# A minibinder against a charged helical surface

Recognizing a charged protein surface is a problem of competition with water. Polar groups give up hydration when they meet, and nonpolar groups gain from burial only if their shapes fit. The site considered here, on a DUF1330 domain-containing protein from Burkholderiales, mixes arginines and acidic residues with small nonpolar patches.

Target sequence: MTAYIVCLIDVTDPDGYSKYVELAGPAVQKNGGRFLARGSEVEALEGACRPGRVVIAAFDDMEAARRSYRSPEYQRARTYRIGAASFQAILVSGS

Starting binder: NKEEEEARKEAEEHLELIQEIIERLENPDIVLFPKYSDEELEELVEDNLEILEEIFEEFPSPEFDSLRKRKEKYKKIFEKIKEKRKNQ

In silico complex, binder last:
Amino acid sequence: MTAYIVCLIDVTDPDGYSKYVELAGPAVQKNGGRFLARGSEVEALEGACRPGRVVIAAFDDMEAARRSYRSPEYQRARTYRIGAASFQAILVSGS
Amino acid sequence: NKEEEEARKEAEEHLELIQEIIERLENPDIVLFPKYSDEELEELVEDNLEILEEIFEEFPSPEFDSLRKRKEKYKKIFEKIKEKRKNQ
């Protein structure tokens, strides 16, 4: 069952966030993640949610997604984005 | 086995990250993680301690015992840090 990590992001320190992106991409891909959207155009259709940046990564299953997020490489990368972006991430199972 | 060796290496890396954050929390003059508040650093420690607990539950082998001791040591230090900060 394919799983998705969806990130809603507003960057407040581009230099710190750029370092996070540099490290997080390989960490996600090492654990089988495939980026479906990565900082592409975002259009808010309704509601109060208006992130400047959206990331969607697909994984073979929920466990692979958890392993990617929990990997030491990702947790180290995470240290560069806290304080550099408001960052919300959810993990959702597909159909 | 190879799966256990990879898990041990991953646990060591999580422990190293926790150690660095604890060092910063105990010594505010250290320039590690300069954009983080203490609350954000505590959340990082909590998350990584939980990850370690799951690794150790998945791999009950005695070969992880030294890493479990390090995790318990850091957890005790961290609990003292949180209690001291709460009382300030």

All structures and binding effects described here are model predictions, and none is an experimental finding.

The 88-residue binder met the site with its first two helices and the loop between them. Each candidate was made by mutating the current lead, initially the starting binder, and was compared with that lead.

## The polar contacts of helices 1 and 2

The first candidate carried E16→Q, at a helix 1 glutamate that only grazed the target's R76. The computed effect on binding was flat, and the lead was kept. Q16 also grazed R76, while binder L17 picked up a contact with target T79. The charge at this peripheral position apparently mattered little.

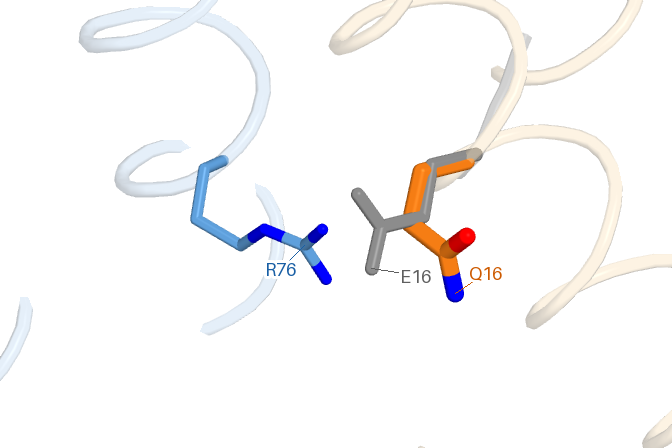
E16→Q beside target R76, with the old side chain in gray, the new one in orange and the target residue in blue. Dashes in these pictures mark polar contacts in a single prediction; the text follows the consensus of the predictions, so the two can differ.

In helix 2, N48→Y replaced an asparagine that lay against target Q75 and hydrogen-bonded to it. The variant was predicted to bind worse. It could not be placed reliably on the target, so its contacts were unknown. A tyrosine ring was probably too large to reproduce the close pairing of two amides.

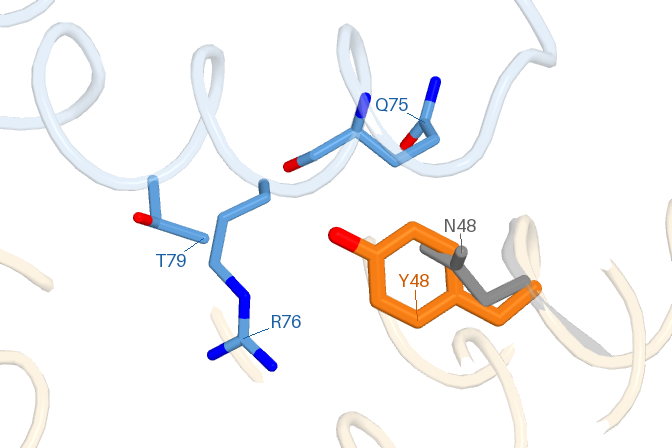
N48→Y laid onto the lead's pose, with target Q75, R76 and T79.

E20→R reversed the charge of a helix 1 residue that formed a salt bridge with target R76. Its predicted binding was judged worse than the lead's. The binding geometry was uncertain, but the mutation would be expected to turn an attraction into a repulsion between arginines.

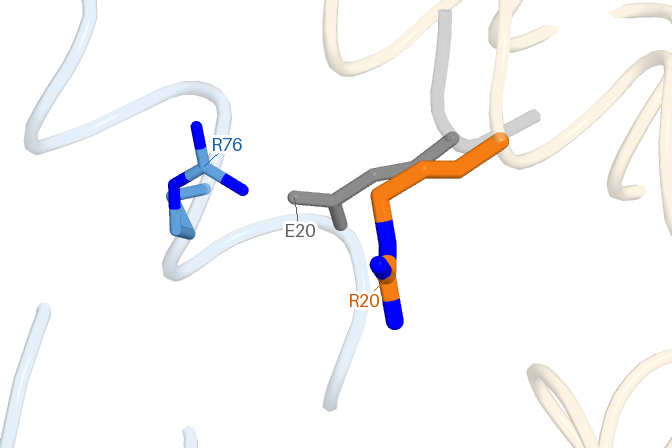
E20→R with target R76.

The next candidate combined E13→F, H14→W and E54→W. Binder E13 and H14 both rested on target P72, with E13 near the like-charged target E73 and H14 hydrogen-bonded to the backbone of target R70. Binder E54 paired with that arginine's charge. Against the lead, this variant ranked lower for predicted binding and gave no dependable pose. Crowding or the loss of polar contacts to R70 could have been responsible, and no single mutation could be blamed.

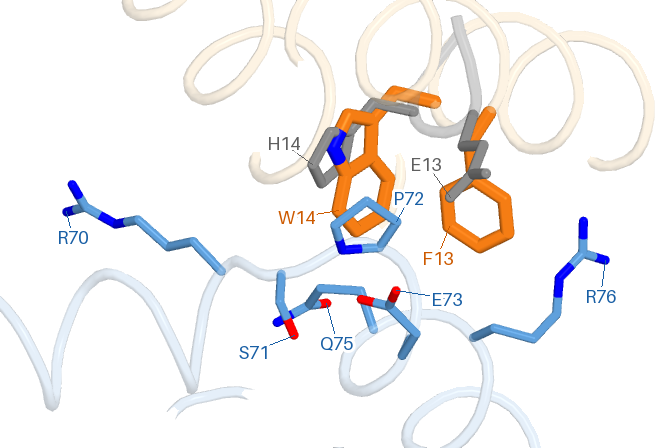
H14→W and E13→F with target residues including R70, P72 and E73.

## The loop and its flanking helices

In the binder's loop, K35→F replaced a lysine that made a salt bridge with target D13. With this mutation, the binder's hold was predicted to loosen. The model did not settle on a pose. Phenylalanine cannot pair with a carboxylate, so the lost bridge was one possible contributor.

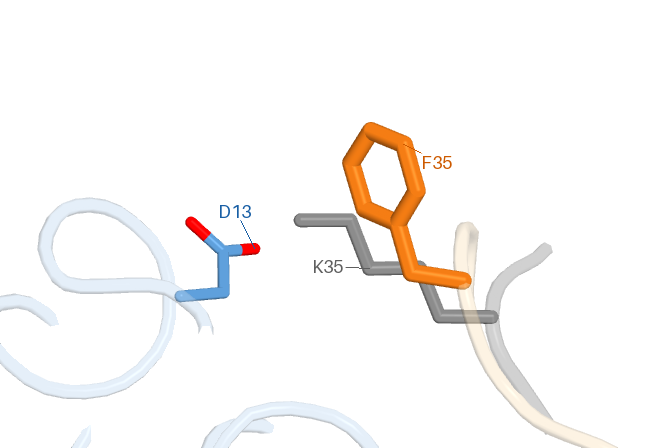
K35→F with target D13.

E13→F, H14→Y and L17→Q were then introduced together in helix 1. The first two positions covered target P72, H14 also bonded to the target's R70 backbone, and L17 lay across target Q75 and R76. Binding was expected to be weaker than the lead's, and the placement was unreliable. Both candidates with large rings at 13 and 14 had now fallen short, which suggested limited room, although each carried a third mutation.

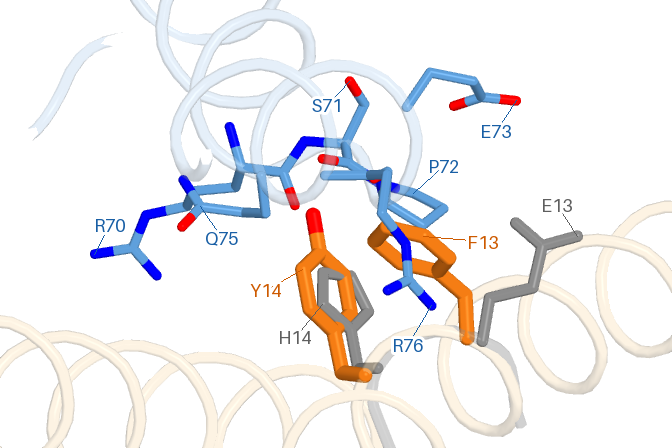
H14→Y and E13→F laid onto the lead's pose, with target residues including R70, P72 and E73.

E40→N shortened and neutralized a helix 2 side chain that rested against target I82. The computed effect on binding was positive, and this candidate became the current lead. N40 kept the I82 contact, and a neutral amide may be cheaper than a carboxylate to hold beside a hydrocarbon. The neighboring contacts also differed in this model: binder K35 had left target D13, and binder Y36 no longer hydrogen-bonded to the backbone of target R78 and T79.

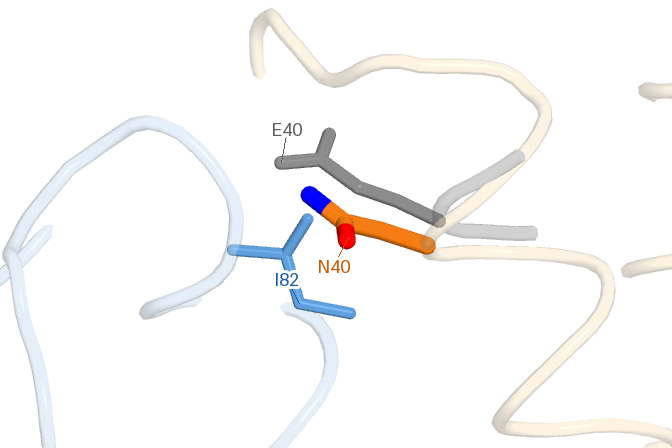
E40→N with target I82.

## The arginines and the nonpolar contacts between them

One candidate brought together E20→R, K35→R and L44→D. In the current lead, E20 paired with target R76, K35 just brushed target G83, and L44 in helix 2 nestled against target R78, T79 and I82. The variant was predicted to bind far worse, with no trustworthy pose. It repeated an unfavorable charge reversal and put a carboxylate at a largely nonpolar contact, but the individual costs could not be separated.

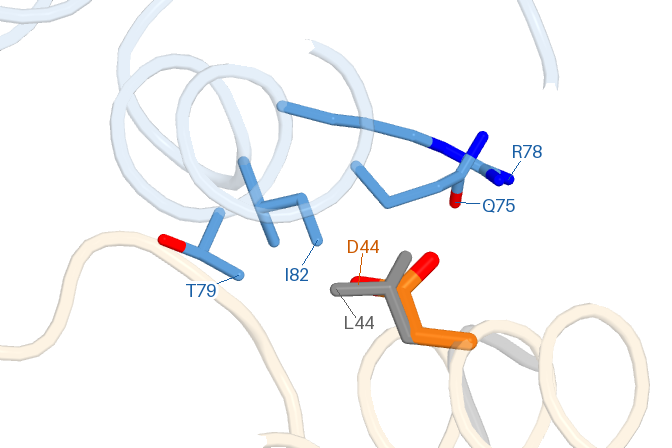
L44→D laid onto the lead's pose, with target Q75, R78, T79 and I82.

I51→D altered a helix 2 isoleucine that leaned on target R70 and Q75. Its predicted binding was judged far worse, and its position on the target was unresolved. An acid near an arginine can look attractive, but arginine and glutamine also have hydrocarbon stems. Isoleucine probably covered these in a way that a short, strongly hydrated aspartate could not.

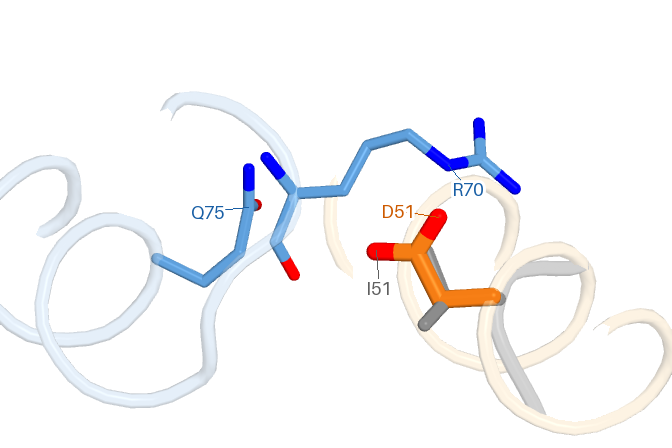
I51→D laid onto the lead's pose, with target R70 and Q75.

E20→L put a nonpolar side chain in place of the salt-bridge partner of target R76. Compared with the current lead, it ranked far lower for predicted binding. No reliable contacts emerged. Since both leucine and arginine had fared poorly here, the likeliest common cause was the loss of the negative charge.

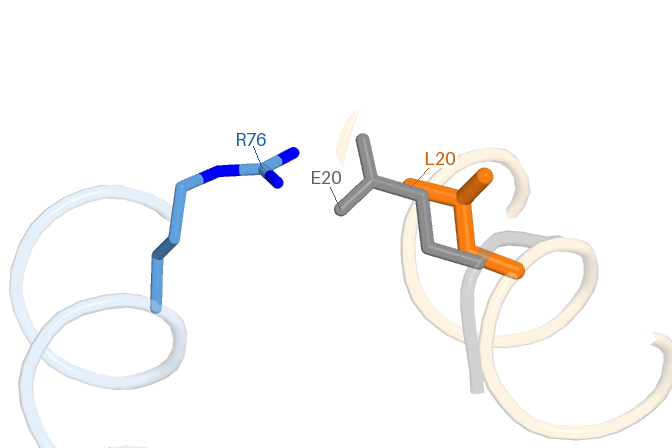
E20→L with target R76.

K35→F was tried again, now in a lead whose lysine made only glancing contact with target G83. The binder's hold was again predicted to loosen. F35 made no persistent contact with the target. With no salt bridge to lose this time, the contacts did not explain the result, and the bridge alone could not account for both outcomes.

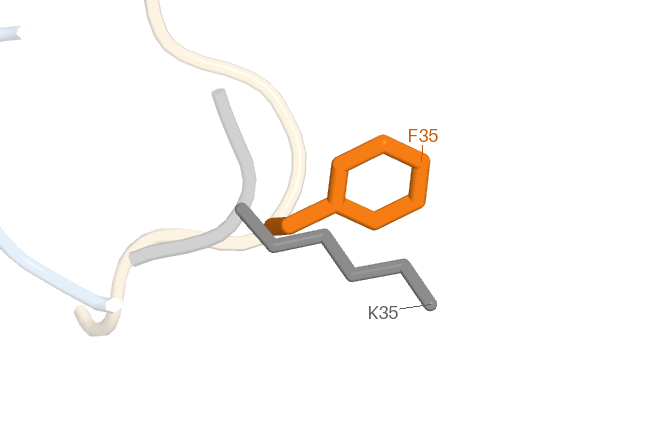
K35→F, with no target residue close enough to be drawn.

E13→K, F33→Y and D47→N touched all three binding segments. Binder E13 sat on target P72 near E73, F33 in the loop lay on target T79, and D47 in helix 2 formed a salt bridge with target R78. Binding was expected to be far weaker than the current lead's, and the pose was uncertain. Neutralizing D47 was a plausible cause, though it was never tested alone.

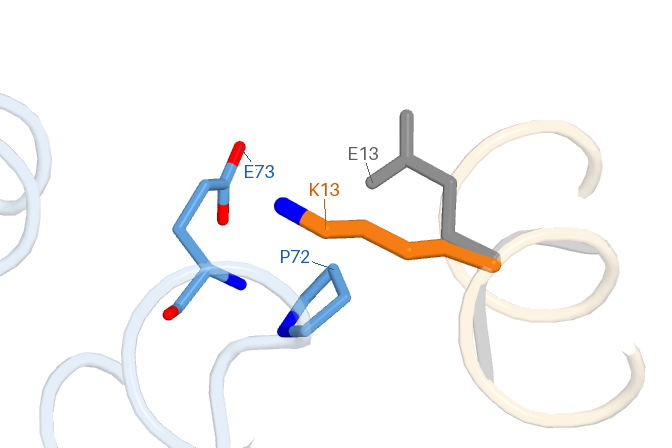
E13→K laid onto the lead's pose, with target P72 and E73.

L44→E changed only the leucine lying against target R78, T79 and I82. The computed effect on binding was strongly negative, and no convincing complex was obtained. As with the earlier aspartate, the nearby arginine apparently could not compensate for exchanging a nonpolar contact for a partly buried charge.

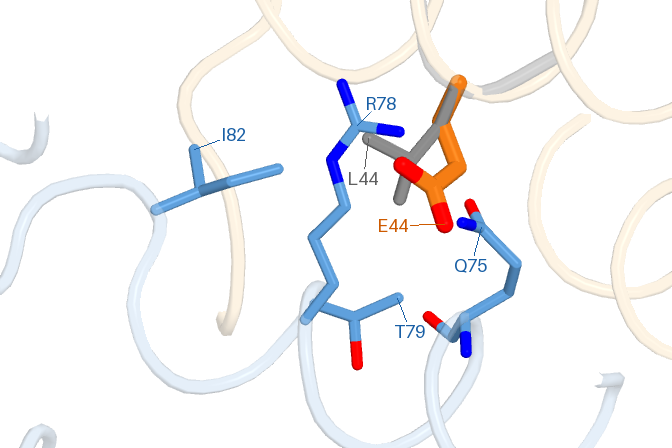
L44→E laid onto the lead's pose, with target Q75, R78, T79 and I82.

In helix 1, L17→H replaced the leucine spanning target Q75 and R76. This variant was predicted to bind far worse and could not be positioned with confidence. A flat, polar imidazole probably fitted the stems of those side chains poorly. The earlier candidate containing glutamine here was consistent with a preference for a nonpolar residue.

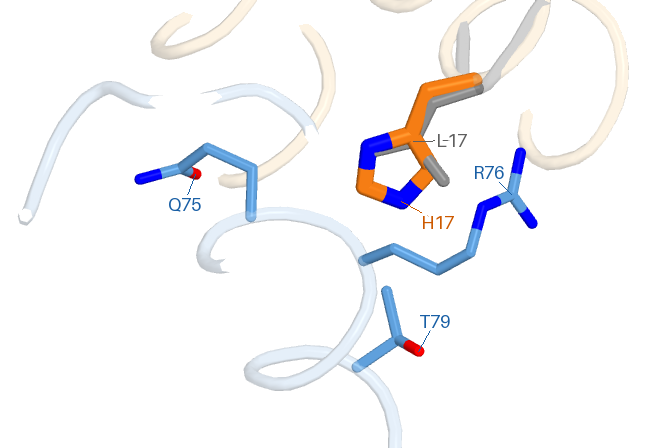
L17→H laid onto the lead's pose, with target Q75, R76 and T79.

## Around target T79, I82 and P72

F33→G removed the loop side chain that rested on target T79. Predicted binding was judged about equivalent, so the lead was retained. G33 had no lasting target contact, but binder K35 now lay against target G83 and made a backbone-to-backbone hydrogen bond with it. Either the ring contributed little or the loop's new contacts offset its loss.

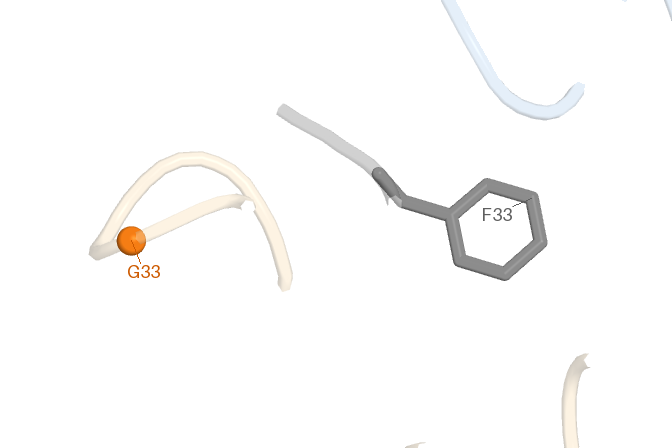
F33→G with the old binder laid onto the new pose and no target residue close enough to be drawn.

Y36→L changed a loop tyrosine that, in the current lead, touched only target I82. The variant ranked far higher for predicted binding and became the current lead. L36 contacted both target T79 and I82, although binder L44 lost its contact with T79. A compact, branched side chain probably fitted the threonine methyl group and the isoleucine better than a long aromatic one.

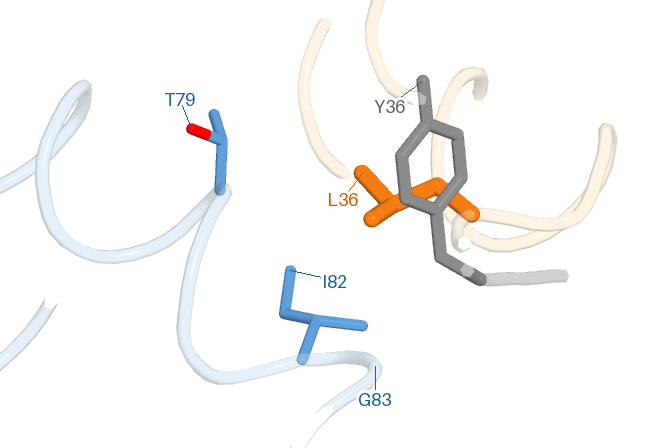
Y36→L with target T79, I82 and G83.

The next candidate combined E10→D, E13→L and E43→Q. Binder E10 and E13 both lay on target P72, with E13 close to target E73, while E43 in helix 2 had no consistent target contact. With these mutations the hold was predicted to tighten, and all three were carried into the new lead.

D10 and L13 both kept contact with P72, Q43 remained uninvolved, and binder L44 regained target T79. Leucine may have suited the proline ring while relieving repulsion from E73. However, D10 now lay near that same negative charge, and the gain could not be assigned to one mutation.

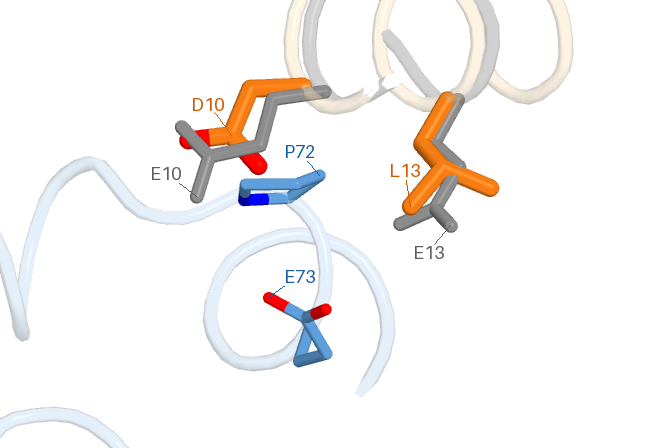
E13→L and E10→D with target P72 and E73.

## Backbone shape in helix 3 and the loop

P62→S replaced a helix 3 proline that had no regular contact with the target. Binding was expected to be on par with the current lead's, and the mutation was not adopted. S62 also stayed out of the interface, which probably explained its lack of effect.

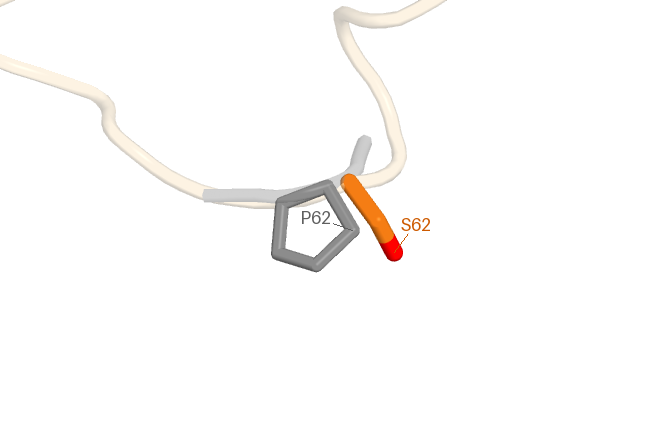
P62→S, with no target residue close enough to be drawn.

L36→P replaced the loop leucine covering target T79 and I82. The computed effect on binding was strongly negative, and no reliable pose was found. Although largely nonpolar, proline has less reach than leucine and restricts the backbone, so it may have both uncovered the patch and distorted the loop.

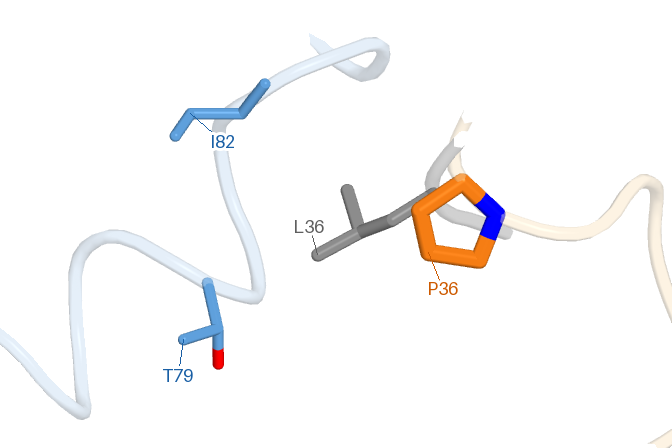
L36→P laid onto the lead's pose, with target T79 and I82.

## What the site asks of a binder

The best design overall carried E10→D, E13→L, Y36→L, E40→N and E43→Q. It was predicted to bind far better than the starting binder, with a confidently modelled interface in which binder K35 again paired with target D13.

Final binder: NKEEEEARKDAELHLELIQEIIERLENPDIVLFPKLSDENLEQLVEDNLEILEEIFEEFPSPEFDSLRKRKEKYKKIFEKIKEKRKNQ

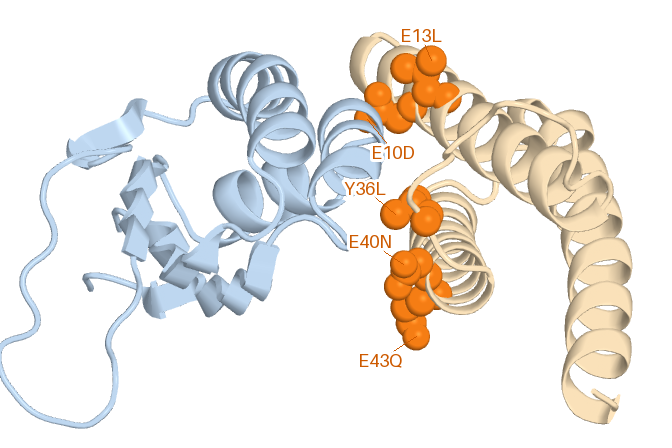
The whole final complex, with the target in pale blue, the binder in pale orange and the side chains that differ from the start as orange spheres.

The predictions favored aliphatic side chains at the main packing positions: binder L36 and L44 against target T79 and I82, L17 across target Q75 and R76, and I51 against target R70 and Q75. They also favored neutral amides at binder position 40, beside target I82, and position 48, hydrogen-bonded to target Q75.

Around these contacts, each of three target arginines had an acidic binder partner: E20 for R76, D47 for R78 and E54 for R70. Only E20 was tested alone. Binder D10, L13 and H14 covered target P72, with H14 also bonding to the target's R70 backbone, though their separate contributions remained unresolved. Binder positions 16, 33 and 62 tolerated the substitutions tried.

The predictions argued against acids at binder positions 44 and 51, histidine at 17, loss of the acid at 20, proline at 36, and aromatic replacements at 35 and 48. Large rings at both 13 and 14 were also suspect. Overall, they favored a binder that paired acids with the charged tips of the target's arginines and used branched nonpolar residues to cover their stems and the neighboring hydrophobic surface.